The starting design is an antibody Fv that finds no well-defined seat on its target, a bacterial hydrogenase formation chaperone of the HypC/HybG/HupF family. All structures and outcomes below are computed predictions, and none has been checked by experiment.

Target sequence: MCLAIPGRLVEVGEREAVVDLDGVRRSISTILLEEPPEVGDWVVIHVGFAITRLDVTEAETTLALLREALRENDTRSP

Starting design: VH: DVQLVEPGAELVQPGASVKMSCKASGYNITYYGMNWEKQRPGKGLEWIGNIESDGSGINYDDKFKSKATLTIDTSSNTAYMQLSSLTSEDSAVYYCTRELAGDIDYWGQGTSVTVSS VL: DIVMTQSQKFMSTSVGDRVSITCKASQNVGLFLAWYQQKPGQSPKALIYLASYRYTGVPDRFTGSGSGTDFTLTISNVQSEDLADYFCLQLLQLPYTFGGGTKLEIK

Co-folded model of the target and the binder:
Amino acid sequence: MCLAIPGRLVEVGEREAVVDLDGVRRSISTILLEEPPEVGDWVVIHVGFAITRLDVTEAETTLALLREALRENDTRSP
Amino acid sequence: DVQLVEPGAELVQPGASVKMSCKASGYNITYYGMNWEKQRPGKGLEWIGNIESDGSGINYDDKFKSKATLTIDTSSNTAYMQLSSLTSEDSAVYYCTRELAGDIDYWGQGTSVTVSS
Amino acid sequence: DIVMTQSQKFMSTSVGDRVSITCKASQNVGLFLAWYQQKPGQSPKALIYLASYRYTGVPDRFTGSGSGTDFTLTISNVQSEDLADYFCLQLLQLPYTFGGGTKLEIK
Repeated sequence: MCLAIPGRLVEVGEREAVVDLDGVRRSISTILLEEPPEVGDWVVIHVGFAITRLDVTEAETTLALLREALRENDTRSP
Repeated sequence: DVQLVEPGAELVQPGASVKMSCKASGYNITYYGMNWEKQRPGKGLEWIGNIESDGSGINYDDKFKSKATLTIDTSSNTAYMQLSSLTSEDSAVYYCTRELAGDIDYWGQGTSVTVSS
Repeated sequence: DIVMTQSQKFMSTSVGDRVSITCKASQNVGLFLAWYQQKPGQSPKALIYLASYRYTGVPDRFTGSGSGTDFTLTISNVQSEDLADYFCLQLLQLPYTFGGGTKLEIK
């Protein structure tokens, strides 16, 4: 379905971080991480959220509820 | 220190166009999505459209596809919205808003557009 | 389009009270719901994101709850400065859609 993409954090805020993805920078939400991340951490990014590397299962469960809501509501198909 | 600065008021003629600015300070405008909203007294808030931070596109509510045009100027850290073919229905306060992962966290002060003859 | 309904347009309360403002989605929006406060003559301010998380600086007397289609903003120990319009916003899918708002008045 969606690919989880690794990225390295270059800035860290309270609920957000800036990730570097092969020279392109953007902000992501860190609210799904169990512990605050630090600059230099590698994270797995899914749908604009950071999930910890190799700890994707909990984040996928949360995001799977979102995907099920979309299917049940018969919204616009990608 | 995040701020979205918009002009306060615009008085325009029917049939004309207006282009309003939203200057971002305290962050890089390319790192976040930018949305625009319309608020008329008694009509509540309506989402007009957005520009995604990842370059994936510009999206409009169908009601605004032929009315609004969204652009950004990365060198000045400024977003713009142009409204065309103005009528009295376009008189409203227009906001720009910052988005992170589908989360709108900062609002501009709003631009009041008044369309009159 | 997902319709967001706030069934009470006006609510009146007293300082120190607890008030609950509801928001109902026409479709399941999961946790992608936010709450905003708009005081007279001002632009909206963010209160709650992802249904229940407070933005930095928002007093803990503001509590968001719910998921799916039914959401509640609760204000405990209401203060006089809480006089405002409160509205919800679904952020699951485009077009993003707002509730009609609930004006909270303080007696």

Binder residues carry H: for the heavy chain or L: for the light chain, and residues without a prefix belong to the target. Numbering runs sequentially along each chain and follows no antibody scheme. Each round modifies the template, the best design so far, and is compared with it.

Round 1 makes H:Y32N in CDR-H1, replacing a tyrosine that has no assignable target partner. The substitution is predicted to be tolerated, with no clear gain. Trading the ring for a small amide leaves the binder unplaced, and the starting design remains the template.

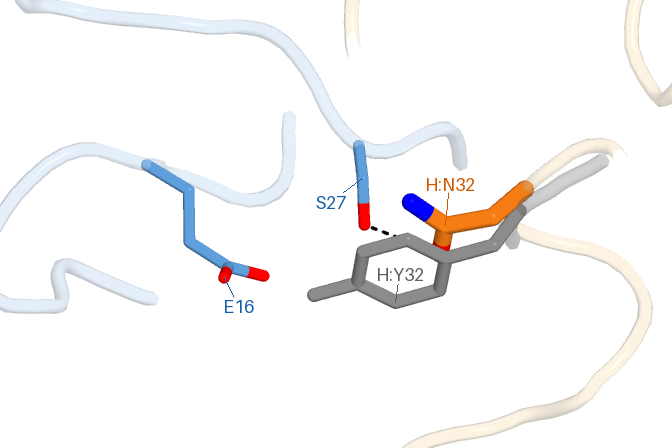
H:Y32N near E16 and S27, with the old side chain in gray, the new one in orange and target residues in blue. The close-ups each come from a single predicted structure, whose polar contacts are dashed; the discussion ignores those that don't recur across predictions.

Round 2 tries L:F32Q, exchanging a CDR-L1 phenylalanine of unknown contacts for a polar side chain. This is predicted to be damaging and is dropped. Neither version docks reliably, so contacts offer no explanation.

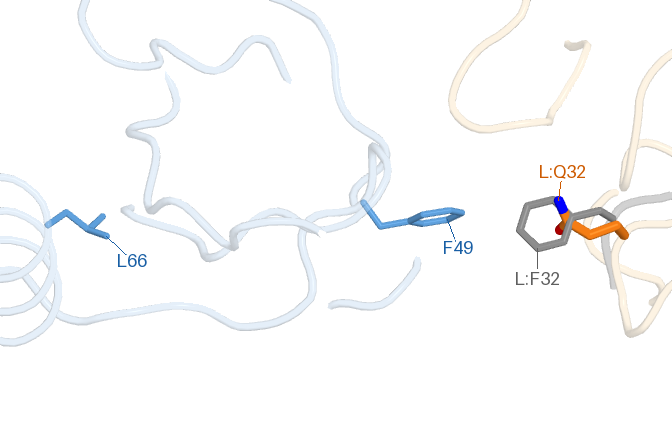
L:F32Q with target residues F49 and L66.

Round 3 removes a hydroxyl from CDR-H1 with H:Y31F, at another position without defined partners. The change is expected to reduce affinity, and the tyrosine stays. Placement is still uncertain, which leaves the hydroxyl's role unknown.

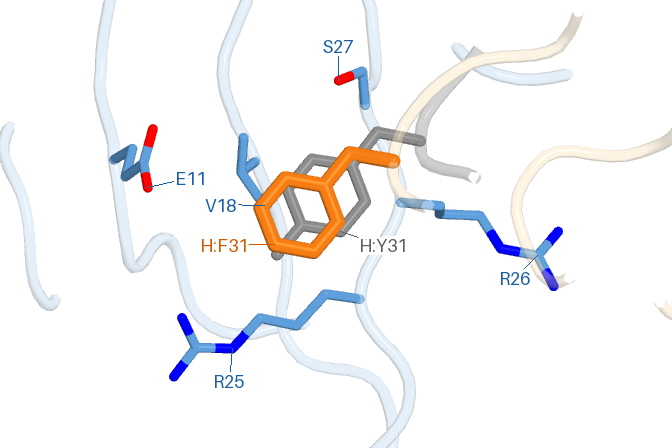
H:Y31F near V18, R25, R26 and S27.

Round 4 combines H:G102S and H:I104M in CDR-H3 with L:F32Q, all in the still unplaced starting design. The set is predicted to stabilize the complex and becomes the template. The binder now has a definite position, with H:S102 against F49, while H:M104 and L:Q32 make no lasting target contact. Serine may stiffen the loop as well as touch the ring, but its contribution is not isolated. L:F32Q, unfavorable alone, is carried forward with the others.

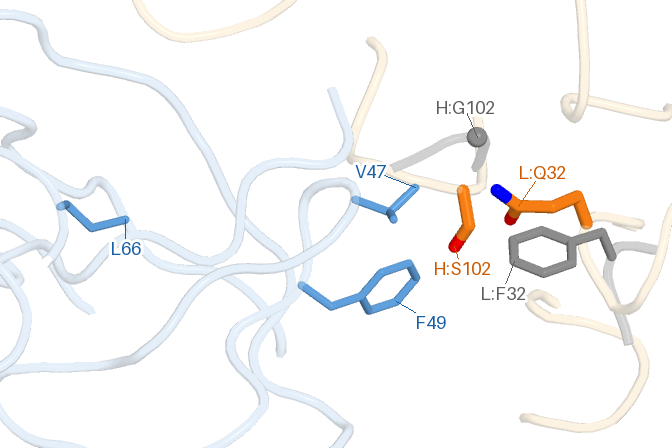
L:F32Q and H:G102S with V47, F49 and L66.

Round 5 introduces H:D54Y, H:D103Y and L:Y55Q. In the template, H:D54 in CDR-H2 grazes R26, H:D103 in CDR-H3 forms a salt bridge with R15, and L:Y55 in CDR-L2 both rests on R15 and hydrogen-bonds to it. The combination is predicted to destabilize the complex and is set aside. The binder loses its defined position, possibly because two partners of R15 change at once.

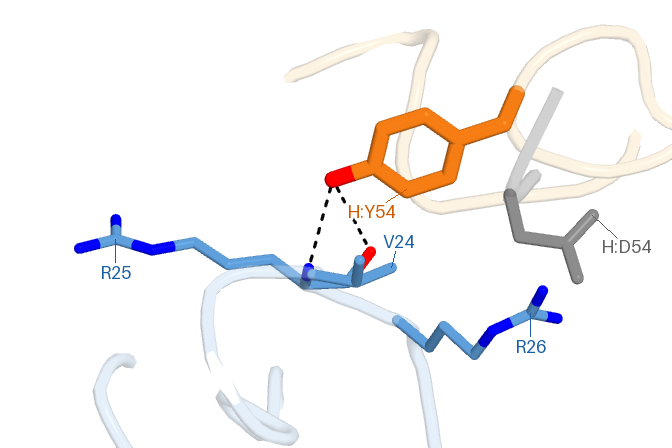
H:D54Y beside V24, R25 and R26.

Round 6 pairs H:Y31W with H:S102Q. H:Y31 lies against V18 and R25 and makes backbone hydrogen bonds with S27, while H:S102 touches F49. The pair is expected to reduce affinity sharply and is discarded. No reliable docking remains. One or both larger side chains may fit poorly, though their effects cannot be separated.

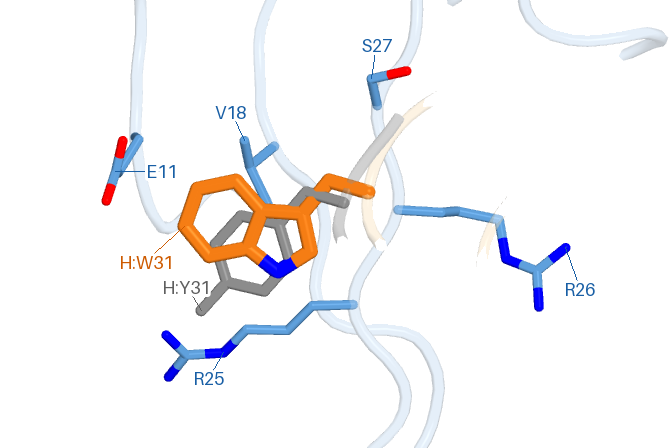
H:Y31W with E11, V18, R25 and S27.

Round 7 makes H:Y31Q, at the tyrosine covering V18 and R25, and H:D54F, at the aspartate just reaching R26. These are predicted to be severely damaging, so the template stands. The variant has no settled placement, and loss of the aromatic surface over V18 and R25 is one plausible cause.

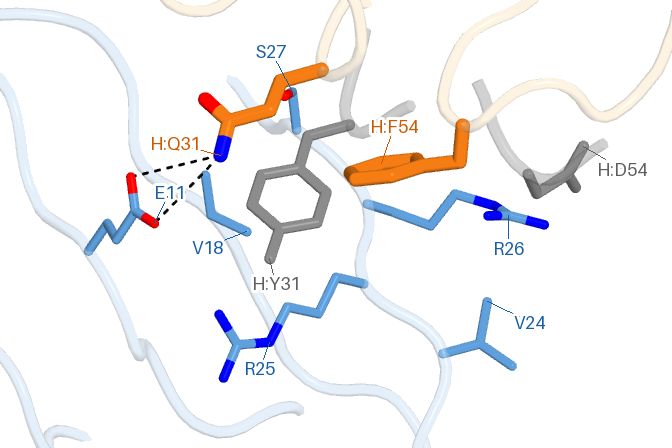
H:Y31Q and H:D54F near V18 and the stretch from V24 to S27.

Round 8 tests H:Y32Q with L:L50F. The tyrosine leans on S27, and the CDR-L2 leucine sits against I31 and F49. The pair is predicted to destabilize the complex greatly and is not kept. The binding arrangement becomes uncertain. A rigid phenyl ring might crowd the hydrophobic patch that leucine fits, but either substitution could be responsible.

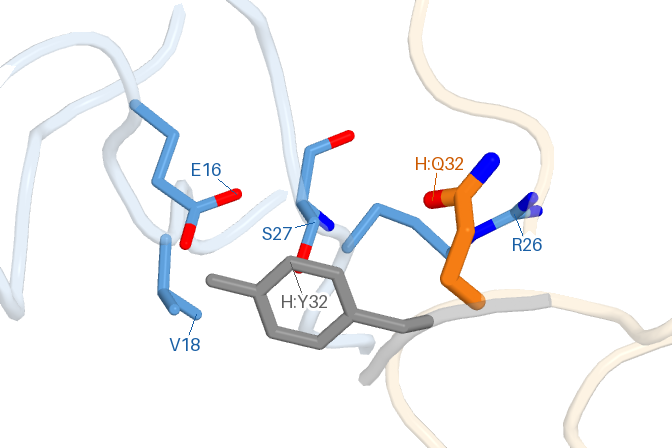
H:Y32Q among E16, V18, R26 and S27.

Round 9 applies H:D103L, L:Y55F and the reversion L:Q32F. H:D103 and L:Y55 hold R15 through a salt bridge and a hydrogen bond, whereas L:Q32 has no consistent partner. The set is expected to reduce affinity substantially and is rejected. The binder again lacks a clear position. Neither leucine nor phenylalanine can replace those polar bonds to arginine, which may contribute.

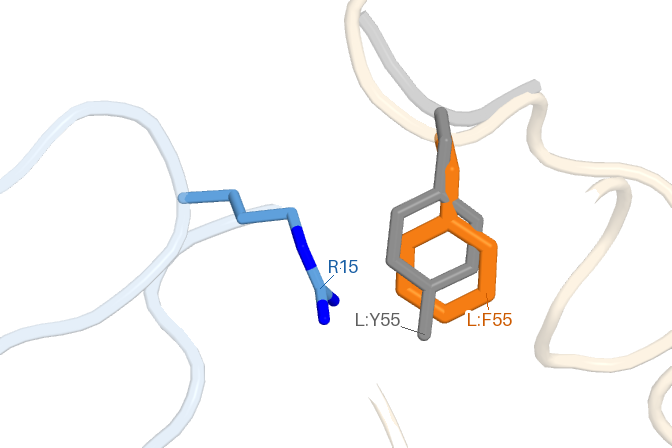
L:Y55F beside R15, with the variant laid onto the earlier design's pose.

Round 10 makes H:T30Y in CDR-H1, where the threonine brushes R25. It is predicted to be damaging and is left behind. The tyrosine finds no steady partner. Elsewhere, H:Y32 meets E16 and H:R98 forms a salt bridge with it, but R15 loses its bridge to H:D103 and its packing with L:Y49. The cost may therefore come indirectly, from this rearrangement.

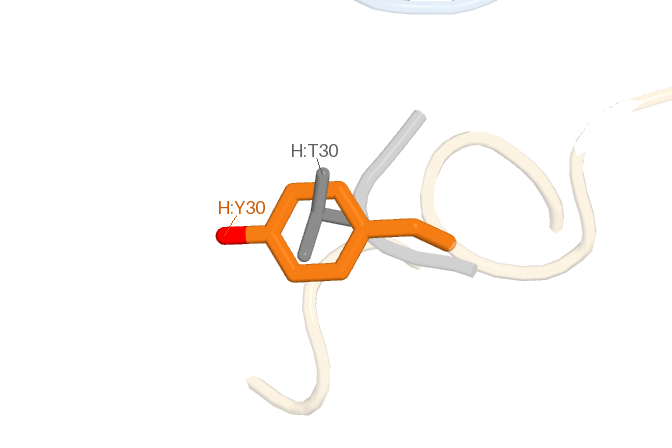
H:T30Y, with no target residue close enough to be drawn.

Round 11 brings together H:S53W, L:Y49V and L:Y55Q. H:S53 in CDR-H2 skims R26, the framework residue L:Y49 lies against R15 and I31, and L:Y55 touches and hydrogen-bonds to R15. The trio is predicted to be advantageous and forms the new template. L:Q55 keeps a hydrogen bond to R15, L:V49 only grazes the old partners, and H:W53 has no persistent contact in this model. L:Y53 gains packing on L32, while H:L100 leaves S27 and both H:D103 and H:D105 lose salt bridges to R15. These contacts do not readily explain the gain, but they suggest that those salt bridges are dispensable.

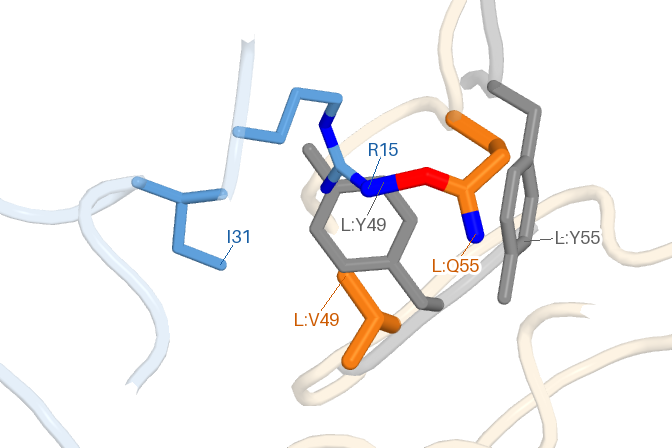
L:Y49V and L:Y55Q with R15 and I31.

Round 12 tries H:S102R at the serine resting on F49. It is predicted to be tolerated without a clear benefit, so serine is retained. The arginine only brushes V47, while H:L100 picks up S27 and H:A101 picks up S29. These neighboring gains may offset the lost contact with F49.

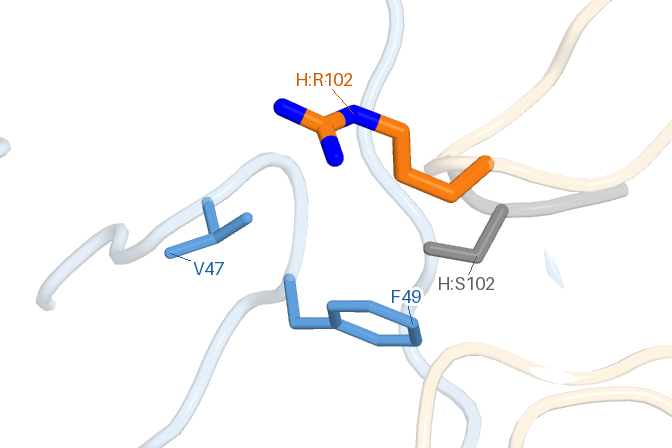
H:S102R near V47 and F49.

Round 13 returns to H:Y32N, with the tyrosine now lying against S27. This time the substitution is expected to enhance affinity, and it joins the template. The asparagine hydrogen-bonds to S27, H:R98 bridges to E16, and H:L100 settles on S27. L:T56 takes over from L:Q55 in bonding to R15 and leaves E14, while H:Y31 gives up a backbone hydrogen bond to S27. A short amide plausibly suits the small, polar serine. The neutral result in round 1 suggests that the benefit needs an interface already in place.

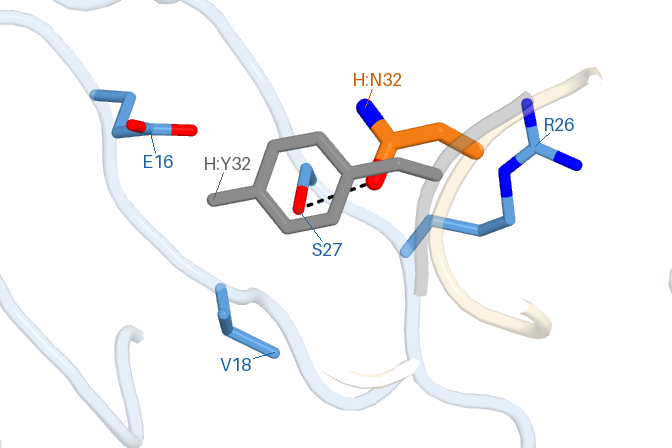
H:Y32N with E16, V18, R26 and S27.

Round 14 combines H:D54G and L:R54E. The aspartate lightly touches V24, and the CDR-L2 arginine makes a backbone hydrogen bond to R15. The pair is predicted to stabilize the complex, and both enter the template. H:G54 has no steady contact and L:E54 keeps the backbone bond, so direct contacts explain little. Removing a positive charge near R15 may help, as may glycine's flexibility next to H:W53.

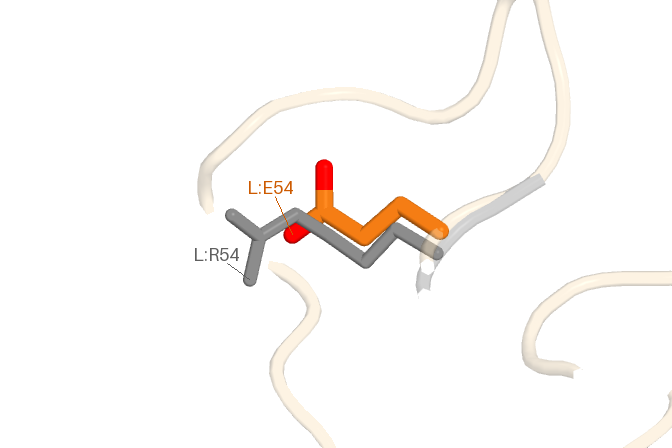
L:R54E, with no target residue within drawing distance.

Round 15 makes H:Y31S and H:W53N. In the current template, H:Y31 covers V18, R25 and R26, and H:W53 now lies across L21, V24 and R26. The changes are predicted to be highly damaging and are dropped. H:S31 retains only the backbone pairing with S27, and H:N53 reaches only R26. Small polar groups probably cannot cover the aliphatic side chains and arginine stems as the rings do.

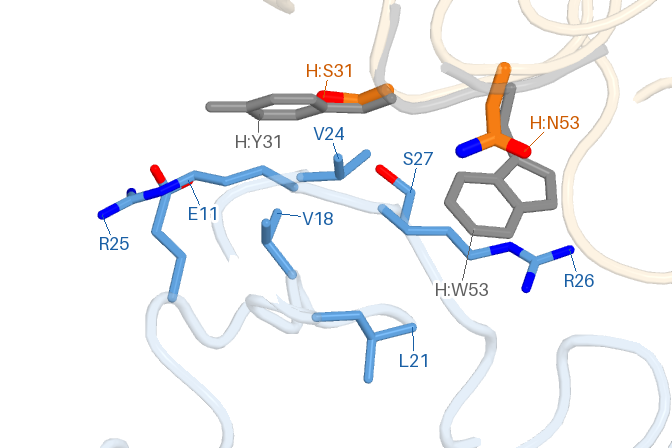
H:Y31S and H:W53N near V18, L21 and the stretch from V24 to S27.

Round 16 introduces H:W53Q, H:A101M and L:Q32W. The old tryptophan contacts L21, V24 and R26, the alanine sits on G48 and F49, and the glutamine just reaches V47. The set is expected to reduce affinity greatly and is not adopted. H:Q53 keeps R26 and bonds to the S27 backbone, H:M101 adds a backbone hydrogen bond to R76, and L:W32 meets V47, F49, R76 and the backbone of S77. The binder shifts, restoring the H:D103 salt bridge to R15 but breaking that arginine's bonds to L:E54 and L:T56. The new contacts apparently fail to repay these losses and the departure from L21 and V24.

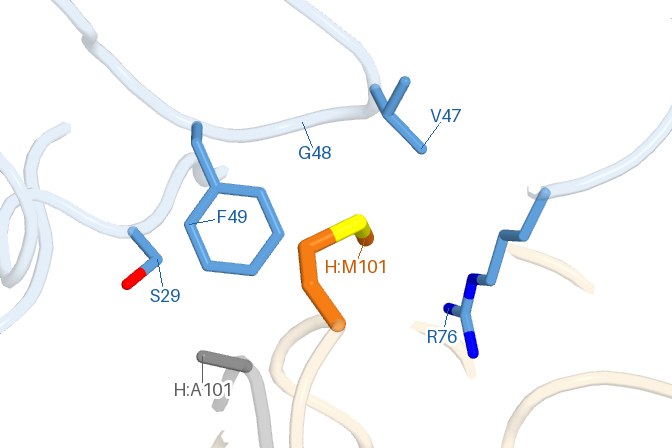
H:A101M with S29, V47, G48, F49 and R76.

Round 17 pairs H:W53P with H:S102F, replacing the ring over L21, V24 and R26 and the serine on F49. This is predicted to destabilize the complex strongly, and the template is unchanged. H:F102 touches both V47 and F49, but H:P53 keeps only R26, and L:T56 loses its bond to R15. Uncovering L21 and V24 is again a likely cost, although the tryptophan is never replaced alone.

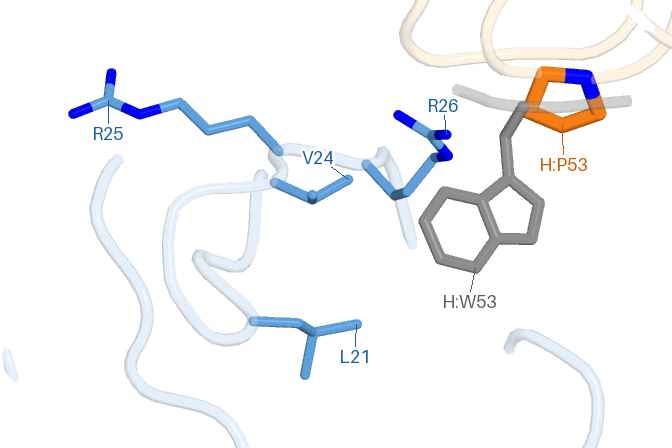
H:W53P beside L21, V24, R25 and R26.

Round 18 applies H:Y31Q, H:N32Y and L:T56G. H:Y31 rests on V18, R25 and R26, H:N32 bonds to S27, and L:T56 in CDR-L2 bonds to R15. The combination is predicted to be damaging and is discarded. H:Q31 adds a hydrogen bond to S27 but loses V18, H:Y32 touches and bonds to both E16 and S27, and L:G56 scarcely reaches R15. Undoing the favorable asparagine probably contributes, perhaps along with the losses at V18 and R15.

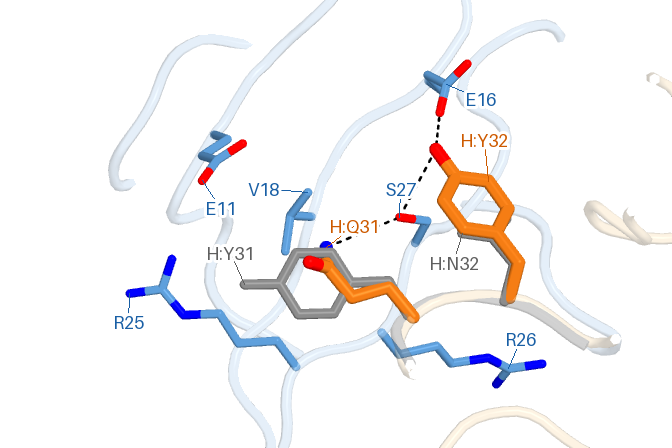
H:Y31Q and H:N32Y with E16, V18, R25, R26 and S27.

The best design overall is the template from round 14: VH: DVQLVEPGAELVQPGASVKMSCKASGYNITYNGMNWEKQRPGKGLEWIGNIEWGGSGINYDDKFKSKATLTIDTSSNTAYMQLSSLTSEDSAVYYCTRELASDMDYWGQGTSVTVSS VL: DIVMTQSQKFMSTSVGDRVSITCKASQNVGLQLAWYQQKPGQSPKALIVLASYEQTGVPDRFTGSGSGTDFTLTISNVQSEDLADYFCLQLLQLPYTFGGGTKLEIK

It carries H:Y32N, H:S53W, H:D54G, H:G102S, H:I104M, L:F32Q, L:Y49V, L:R54E and L:Y55Q. Together these are predicted to be highly advantageous relative to the start, and the interface is modelled with moderate confidence.

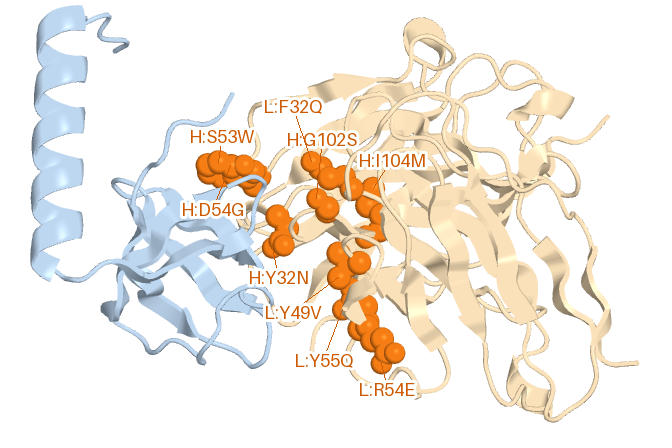
The whole final complex, with the target in pale blue, the binder in pale orange and side chains that differ from the start as orange spheres.

Against this target, the predictions favor aromatic cover for the exposed strands, with H:Y31 over V18, R25 and R26 and H:W53 over L21, V24 and R26. S27 takes backbone pairing from H:Y31 and a hydrogen bond from the short amide of H:N32, while H:L100 supplies aliphatic packing along E16 and S27 to S29. The hydrophobic patch suits small residues at H:A101 and H:S102 against F49, with L:L50 on L32 and F49 and L:Y53 on I31 and L32. At the charged edge, the models favor H:R98 opposite E16 and hydrogen bonds to R15 from L:E54 and L:T56, although H:D105 remains a possible source of repulsion near E16.

The predictions argue against replacing H:Y31, even with another aromatic, and against tyrosine at H:T30. They also disfavor combinations that remove H:W53, enlarge L:L50 or H:A101, or strip R15 of its hydrogen-bond partners, even when new contacts appear elsewhere.